# Tuning a minibinder against precorrin-2 dehydrogenase

A helical lysine, followed closely by an isoleucine and several arginines, marked this site on precorrin-2 dehydrogenase from Prevotellaceae. A 63-residue minibinder met it with strands and loops. All structures here were predicted by computer, and the outcomes were calculated from their interfaces rather than measured.

Target: MEYLPISIRISDARILIVGGGKVATHKAQILHRFTDKATVIAKEISDEIKALPFTTIERPFREKDLDGINLLFVVTGDHELNHQIKDLASKRGILTSVCDDPAACDFISPAIYRQDNLTIAVGSDSRDVKRSIRVRNRIQQAIENGELDIE

Starting binder: DIEKLMKELLKKYKKQKPDSVTVDSDEKDEDGNKLVFVTVEKDGKKRQYLYDKDGNLLKVYED

Predicted structure:
């Protein structure tokens, strides 16, 4: 239940999203704030994902899709499939996030404030999302009203 | 629209017969859009569910 804050270089990473529905769309839109390079695989992929600069492949997931992948987001609507994919990814040592199971996640997304190349990330070991967001919002407000100088 | 979503979520999670359910929209995302938080407690365990204003589940956190 403990998380180490780190930054992972992703400019050369091979990132895969498995899923194409509403949750996958949310994850893809967040990821797009950081990179234009990822692959999305699902039987059906939303128009919103297709509008992103990512590679989209509309078919069921296959185990070989994990070959060469460094970072994985499992976001299908099928709980058992999600766990099957996680098991396959774990055998390959792939860092994996599973949308409906925080206990299966190898990493979490903190609450983020970002200006240019400065990132402030607020985490609570995945235990208190509201506290993380509230603290991020207070930091944002202090910056915007001149109480905290980040230049 | 937020109030309708909050009522729907309260009804949804009460069906799980928890010890308690709390639904609130006291915080916003970084773009100023309201978020909806559902906290469910059962048998000494807590789960938090984060929704956007349109009812999409964004995150699940657990104790």
């Amino acid at each position: 239940m403990e998380y180490l804050p780190i930054s992972i270089r992703i400019s050369d990473a091979r990132i895969l999203i498995v899923g194409g529905g509403k949750v996958a769309t949310h994850k893809a839109q967040i990821l797009h704030r950081f990179t234009d390079k990822a692959t999305v695989i699902a039987k059906e992929i939303s128009d919103e994902i297709k509008a992103l600069p990512f590679t989209t492949i509309e078919r069921p997931f296959r185990e070989k899709d994990l070959d060469g992948i460094n970072l994985l987001f499992v976001v299908t609507g099928d709980h058992e499939l999600n766990h099957q994919i996680k098991d396959l990814a774990s055998k390959r040592g792939i860092l994996t996030s599973v949308c409906d199971d925080p206990a299966a996640c190898d990493f979490i997304s903190p609450a983020i404030y970002r200006q240019d190349n400065l990132t402030i990330a607020v985490g609570s070991d995945s235990r208190d999302v509201k506290r993380s967001i509230r603290v991020r919002n207070r930091i944002q407000q202090a910056i915007e009203n001149g109480e905290l100088d980040i230049e | 629209d937020i109030e309708k979503l909050m009522k729907e979520l309260l009804k949804k999670y009460k069906k799980q017969k928890p010890d308690s359910v709390t639904v609130d929209s006291d915080e916003k995302d970084e773009d100023g859009n309201k978020l909806v938080f559902v906290t469910v407690e059962k048998d000494g365990k807590k789960r938090q569910y984060l929704y956007d204003k349109d009812g999409n589940l964004l995150k699940v956190y657990e104790d």

That lysine, the target's K130, formed salt bridges with binder D24 and D26. Binder L35, F37 and L50 gathered around target I133, while the binder's fourth strand ran past target H26, P102 and S126.

## D24->L, Q48->Y and D63->Q

These binder mutations left predicted affinity about level with the start. L24, in the first strand, gave up the salt bridge to target K130. In the third strand, Y48 traded glutamine's hydrogen bond to the target's V129 backbone for one to the R127 backbone, and the binder's terminal Q63 also leaned on R127. Gains and losses may have cancelled.

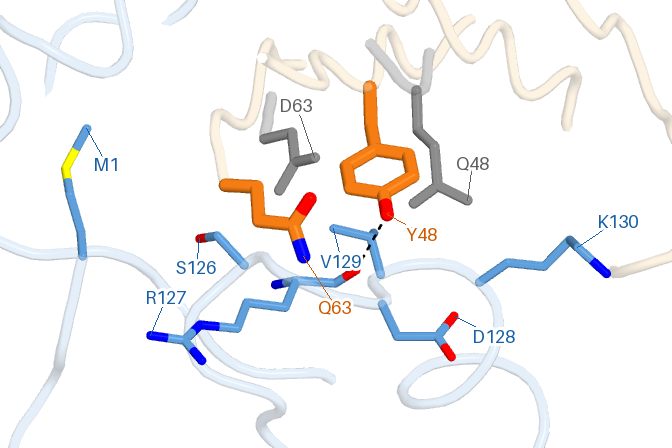
Q48->Y and D63->Q near target R127 and V129, with old side chains gray, new ones orange and target residues blue. The close-ups each come from a single predicted structure, whose polar contacts are dashed; the text counts only contacts that most of the models share.

## L35->M and L50->Y

Predicted affinity hardly moved with this pair. Loop residue M35 touched target I133 as leucine had. Y50, in the third strand, kept I133 and hydrogen-bonded to the target backbone at V129 and K130, but binder F37 lost target V129. The starting design stayed the best.

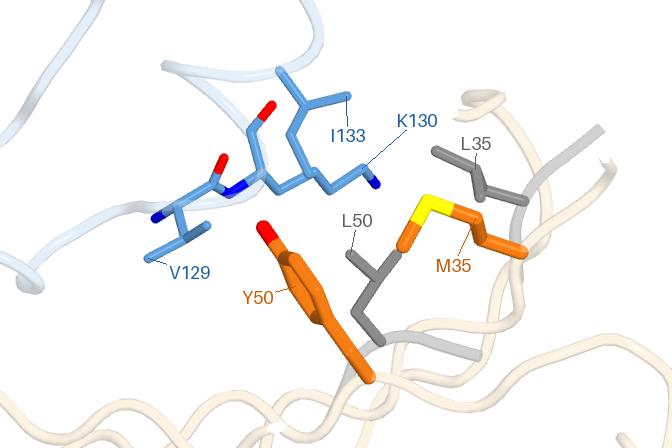
L50->Y and L35->M beside target V129, K130 and I133.

## D26->E and F37->Y

The mutant matched the start in predicted affinity, more or less, and was set aside. The longer loop acid still paired with target K130, and the second-strand ring still covered target V129, K130 and I133. Its added hydroxyl found no target partner.

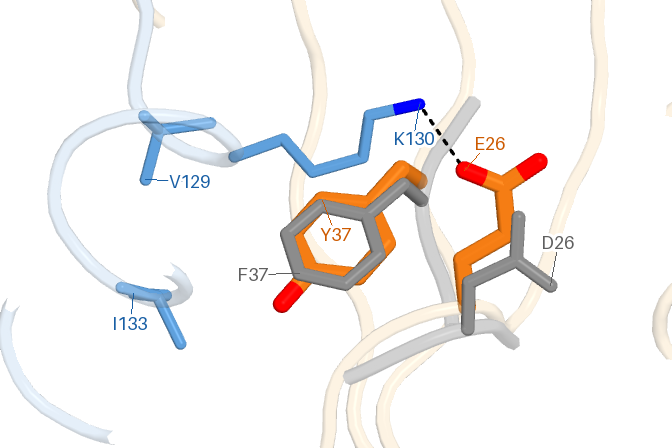
F37->Y and D26->E with target V129, K130 and I133.

## E30->W and F37->Q

Again, predicted affinity held steady. Loop residue W30 exchanged a salt bridge with target R33 for a broad contact over R33, I112, Y113 and R114. Q37 hydrogen-bonded to the target's K130 backbone but left V129 and I133. Burial gained in one place perhaps offset burial lost in the other, and neither mutation was kept.

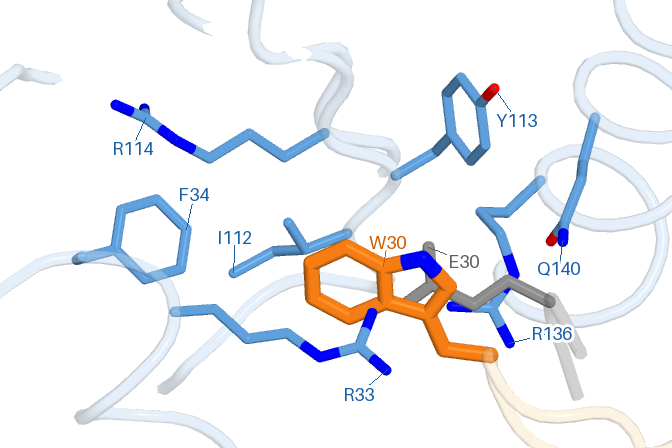
E30->W among target R33, I112, Y113 and R114.

## Q16->E and N56->E

Adding these acids made no real difference to predicted affinity, so the start remained the reference. Helix position 16 had no lasting target contact either way. Loop residue E56 settled against target K22, and binder D54 formed a salt bridge with it, though exposed ion pairs often contribute little.

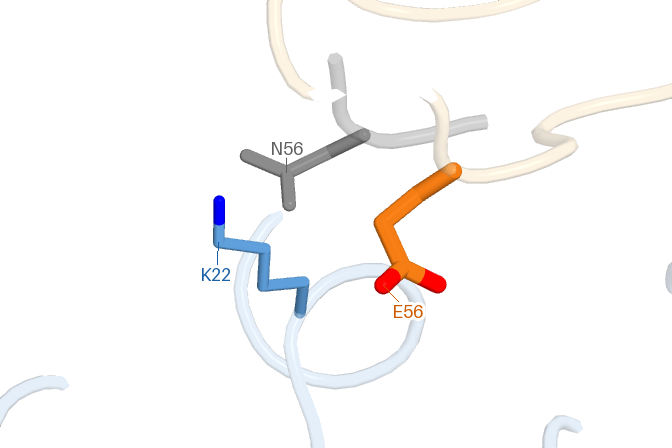
N56->E next to target K22.

## K28->D and K59->Q

Predicted affinity rose sharply, making this mutant the best design so far. In the fourth strand, K59 had hydrogen-bonded to the target's S109 backbone. Q59 instead lay against target C99 and bonded to its backbone and to target K27. Loop residue D28 retained its backbone bond to target N137, while binder K46 and Q48 gained bonds to the target's S126–R127 backbone.

Removing two positive charges plausibly suited this basic surface, and glutamine can both donate and accept hydrogen bonds. The credit could not be divided between the mutations.

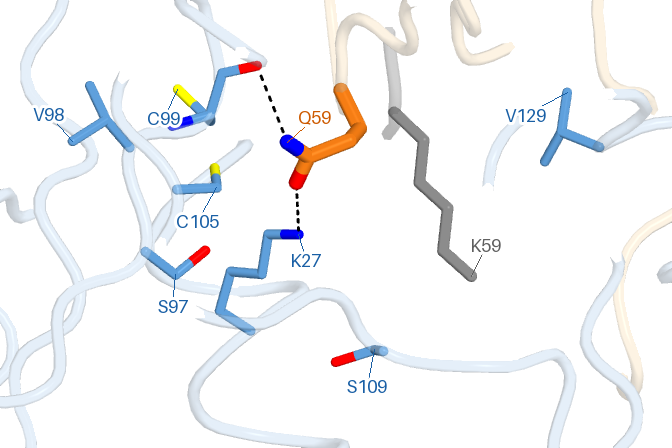
K59->Q with target K27, C99 and S109.

## E27->I and E62->I

With these isoleucines, predicted affinity fell below the best design so far. Loop residue E27 had hydrogen-bonded to target N137 and paired with R138; I27 lost both, resting on target K130, I133 and R134. I62, in the fourth strand, kept glutamate's contacts and added target A103. Extra nonpolar contact apparently did not repay the lost polar bonds.

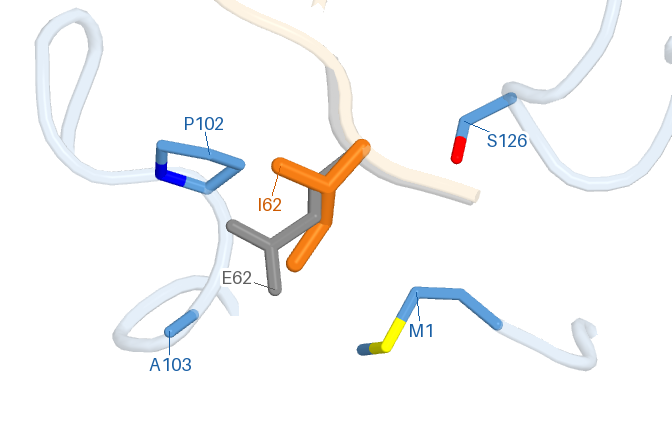
E62->I near target M1, P102, A103 and S126.

## E27->L and Y61->F

This pair also lowered predicted affinity. L27, like isoleucine, abandoned target N137 and R138. F61, in the fourth strand, touched target S126 and V129 as tyrosine had, but binder Q48 lost its bonds to the target's S126 and R127 backbone. Either mutation could have contributed.

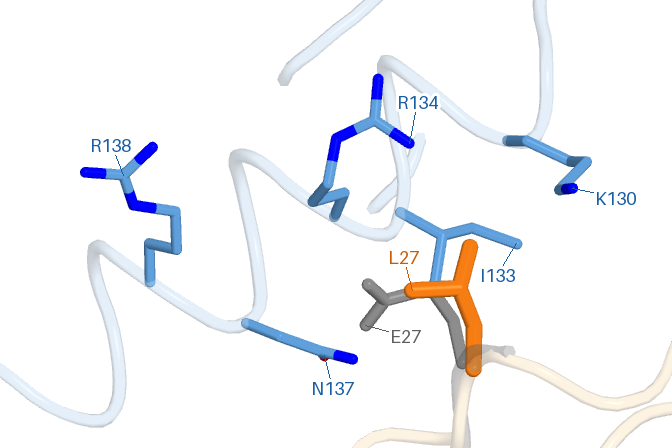
E27->L with target K130, I133, R134, N137 and R138.

## E30->S, K53->E and V60->A

Predicted affinity rose, and all three mutations joined the best design so far. S30 surrendered salt bridges to target R33 and R136 but kept its backbone bond to Q140. Loop position 53 made no stable target contact before or after. A60, in the fourth strand, preserved valine's backbone pairing with target C99 and its contacts with D100 and P102.

Nearby, binder L57 reached target D100, and the backbone of binder L58 bonded to target K27. The smaller alanine may have let the strand settle, although no mutant tested it alone.

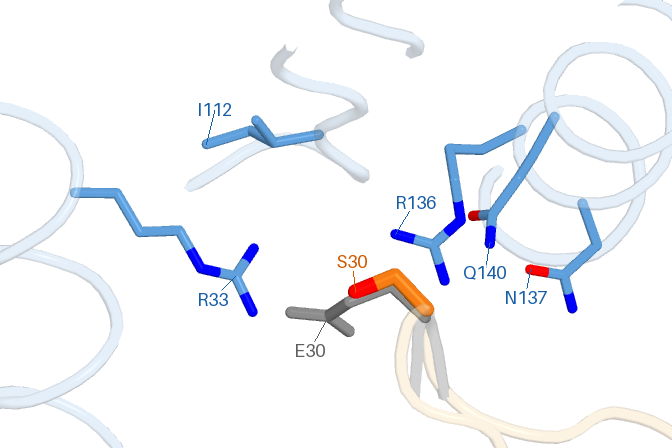
E30->S near target R33, R136 and Q140.

## S30->E and Q48->Y

A drop in predicted affinity followed these mutations. E30 recovered its salt bridges to target R33 and R136. Y48 kept a bond to the target's R127 backbone but lost those to S126 and V129, and binder K46 released R127. Tyrosine had been tolerated in the first mutant, so any cost from it probably depended on the richer network Q48 had since acquired.

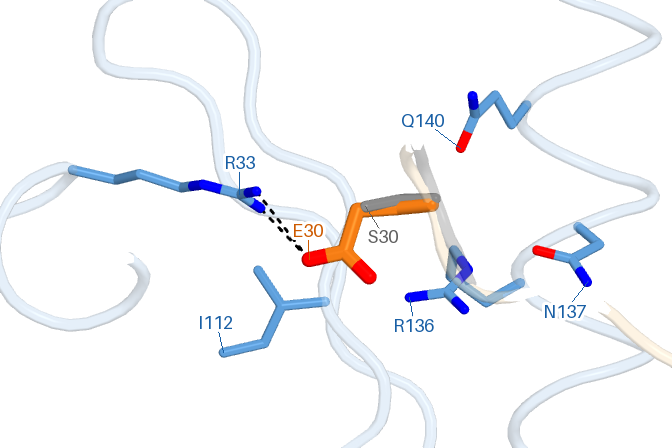
S30->E facing target R33, R136 and Q140.

## E27->L and S30->Y

Here predicted affinity declined. Y30 stretched along target N137, Q140, Q141 and E144, hydrogen-bonding to E144. Meanwhile L27 again forfeited target N137 and R138, and binder D31 lost its salt bridge to target R33. The recurring loss of glutamate at position 27 was a likely culprit.

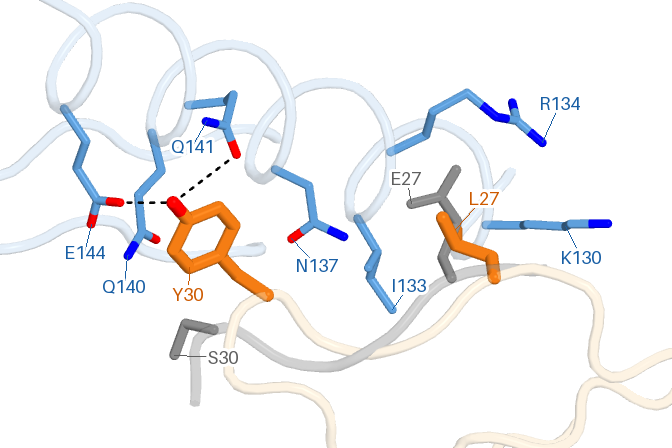
S30->Y and E27->L along target I133, N137, Q140 and E144.

## D24->E, D26->N and A60->D

Predicted affinity fell steeply. E24 preserved the salt bridge to target K130, whereas N26 offered it only a hydrogen bond. D60 lost the backbone pairing with target C99 and the contacts with D100 and P102, and binder L58 let go of target K27. A carboxylate beside the target's acidic D100 may have driven the strand away.

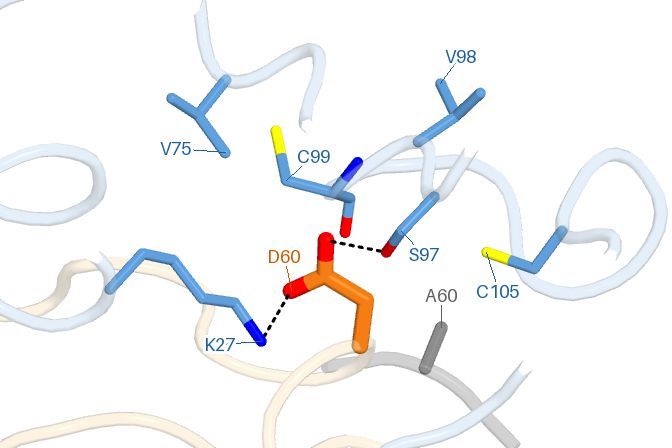
A60->D near target K27, V98 and C99, with the old binder laid onto the new pose.

## D28->S, S30->A and E62->D

These substitutions left predicted affinity essentially unchanged and were not adopted. S28 and A30 maintained their bonds to target N137 and Q140, which used the binder's main chain and so needed no particular side chain. The shorter D62 lost target M1 and A103 but held P102 and S126. Binder E27 lost its salt bridge to target R138, suggesting that this pairing alone was dispensable.

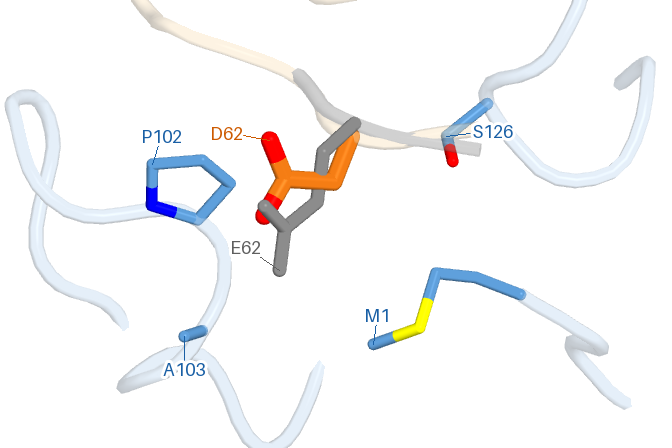
D62 replacing glutamate (E62->D) beside target M1, P102, A103 and S126.

## D24->N, Q48->D and Q59->F

The result was a large fall in predicted affinity. N24 reduced the salt bridge with target K130 to a hydrogen bond. D48, shorter and lacking an amide donor, lost its bonds to the target's S126, R127 and V129 backbone. F59 touched target C99, C105 and I108 but could not reproduce glutamine's bonds to K27 and C99. Losing both glutamines probably mattered most.

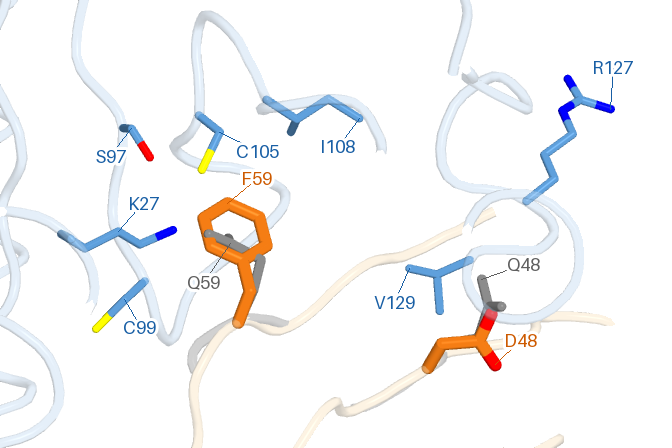
Q59->F and Q48->D with target K27, C99, C105, I108 and V129.

## E27->D and Y61->T

Shortening these side chains sent predicted affinity far down. D27 kept its charge and touched target R134, yet no longer reached N137 or R138. T61 still contacted target S126 and V129 and added R127, while binder K46 lost target R127 and Q48 rearranged its bonds. Lost reach and lost aromatic bulk were both plausible causes.

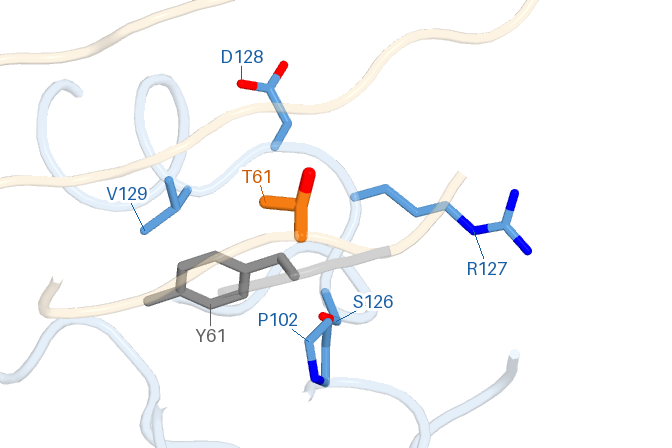
Y61->T near target S126, R127 and V129.

## Q48->R and Y61->F

Predicted affinity went down with this combination. R48 bonded to the target's R127 backbone but gave up S126 and V129, and brought positive charge alongside a target arginine. F61 retained tyrosine's contacts, so these did not reveal whether the hydroxyl mattered.

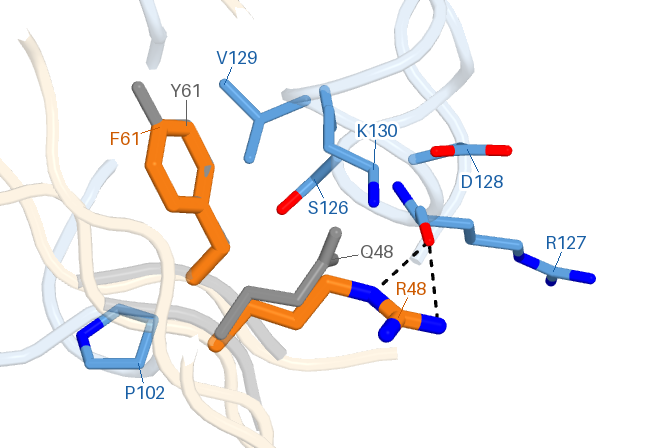
Q48->R and Y61->F around target S126, R127 and V129.

## What this target wants from a binder

The best design overall carried K28->D, E30->S, K53->E, K59->Q and V60->A. Its predicted affinity stood far above the start, with a confidently modelled interface.

Final binder: DIEKLMKELLKKYKKQKPDSVTVDSDEDDSDGNKLVFVTVEKDGKKRQYLYDEDGNLLQAYED

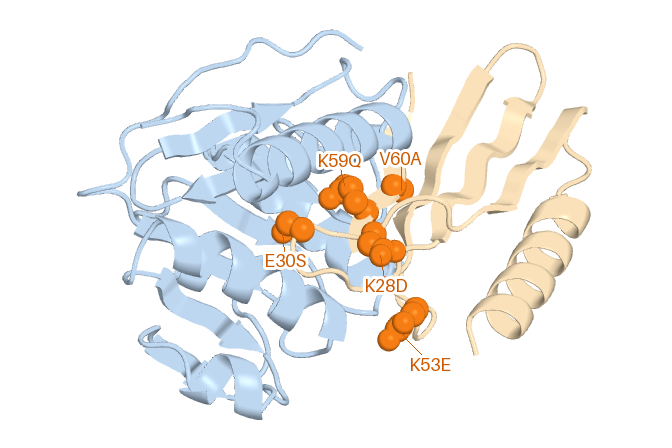
The final complex, with the target pale blue, the binder pale orange and side chains differing from the start as orange spheres.

The predictions favored polar groups placed to reach specific partners, though every mutant combined changes and single-position preferences remained inferences. Binder Q59 bridged target K27 and C99, with a small, uncharged residue at 60 pairing with the C99 backbone. Binder Q48 held the target backbone at S126, R127 and V129, alongside the binder's Y61. At binder position 27, glutamate had the length and polarity to reach target N137.

Acids at binder positions 24 and 26 complemented target K130, and hydrophobic residues at 35, 37 and 50 covered target I133, with some latitude. Binder positions 28 and 30 bonded through their backbones and accepted small side chains.

The predictions argued against hydrophobic or shortened residues at binder position 27, aspartate at 60, replacing Y61, and disturbing Q48 or Q59 once their bonds were established. Simply adding bulk or salt bridges did not reliably raise predicted affinity.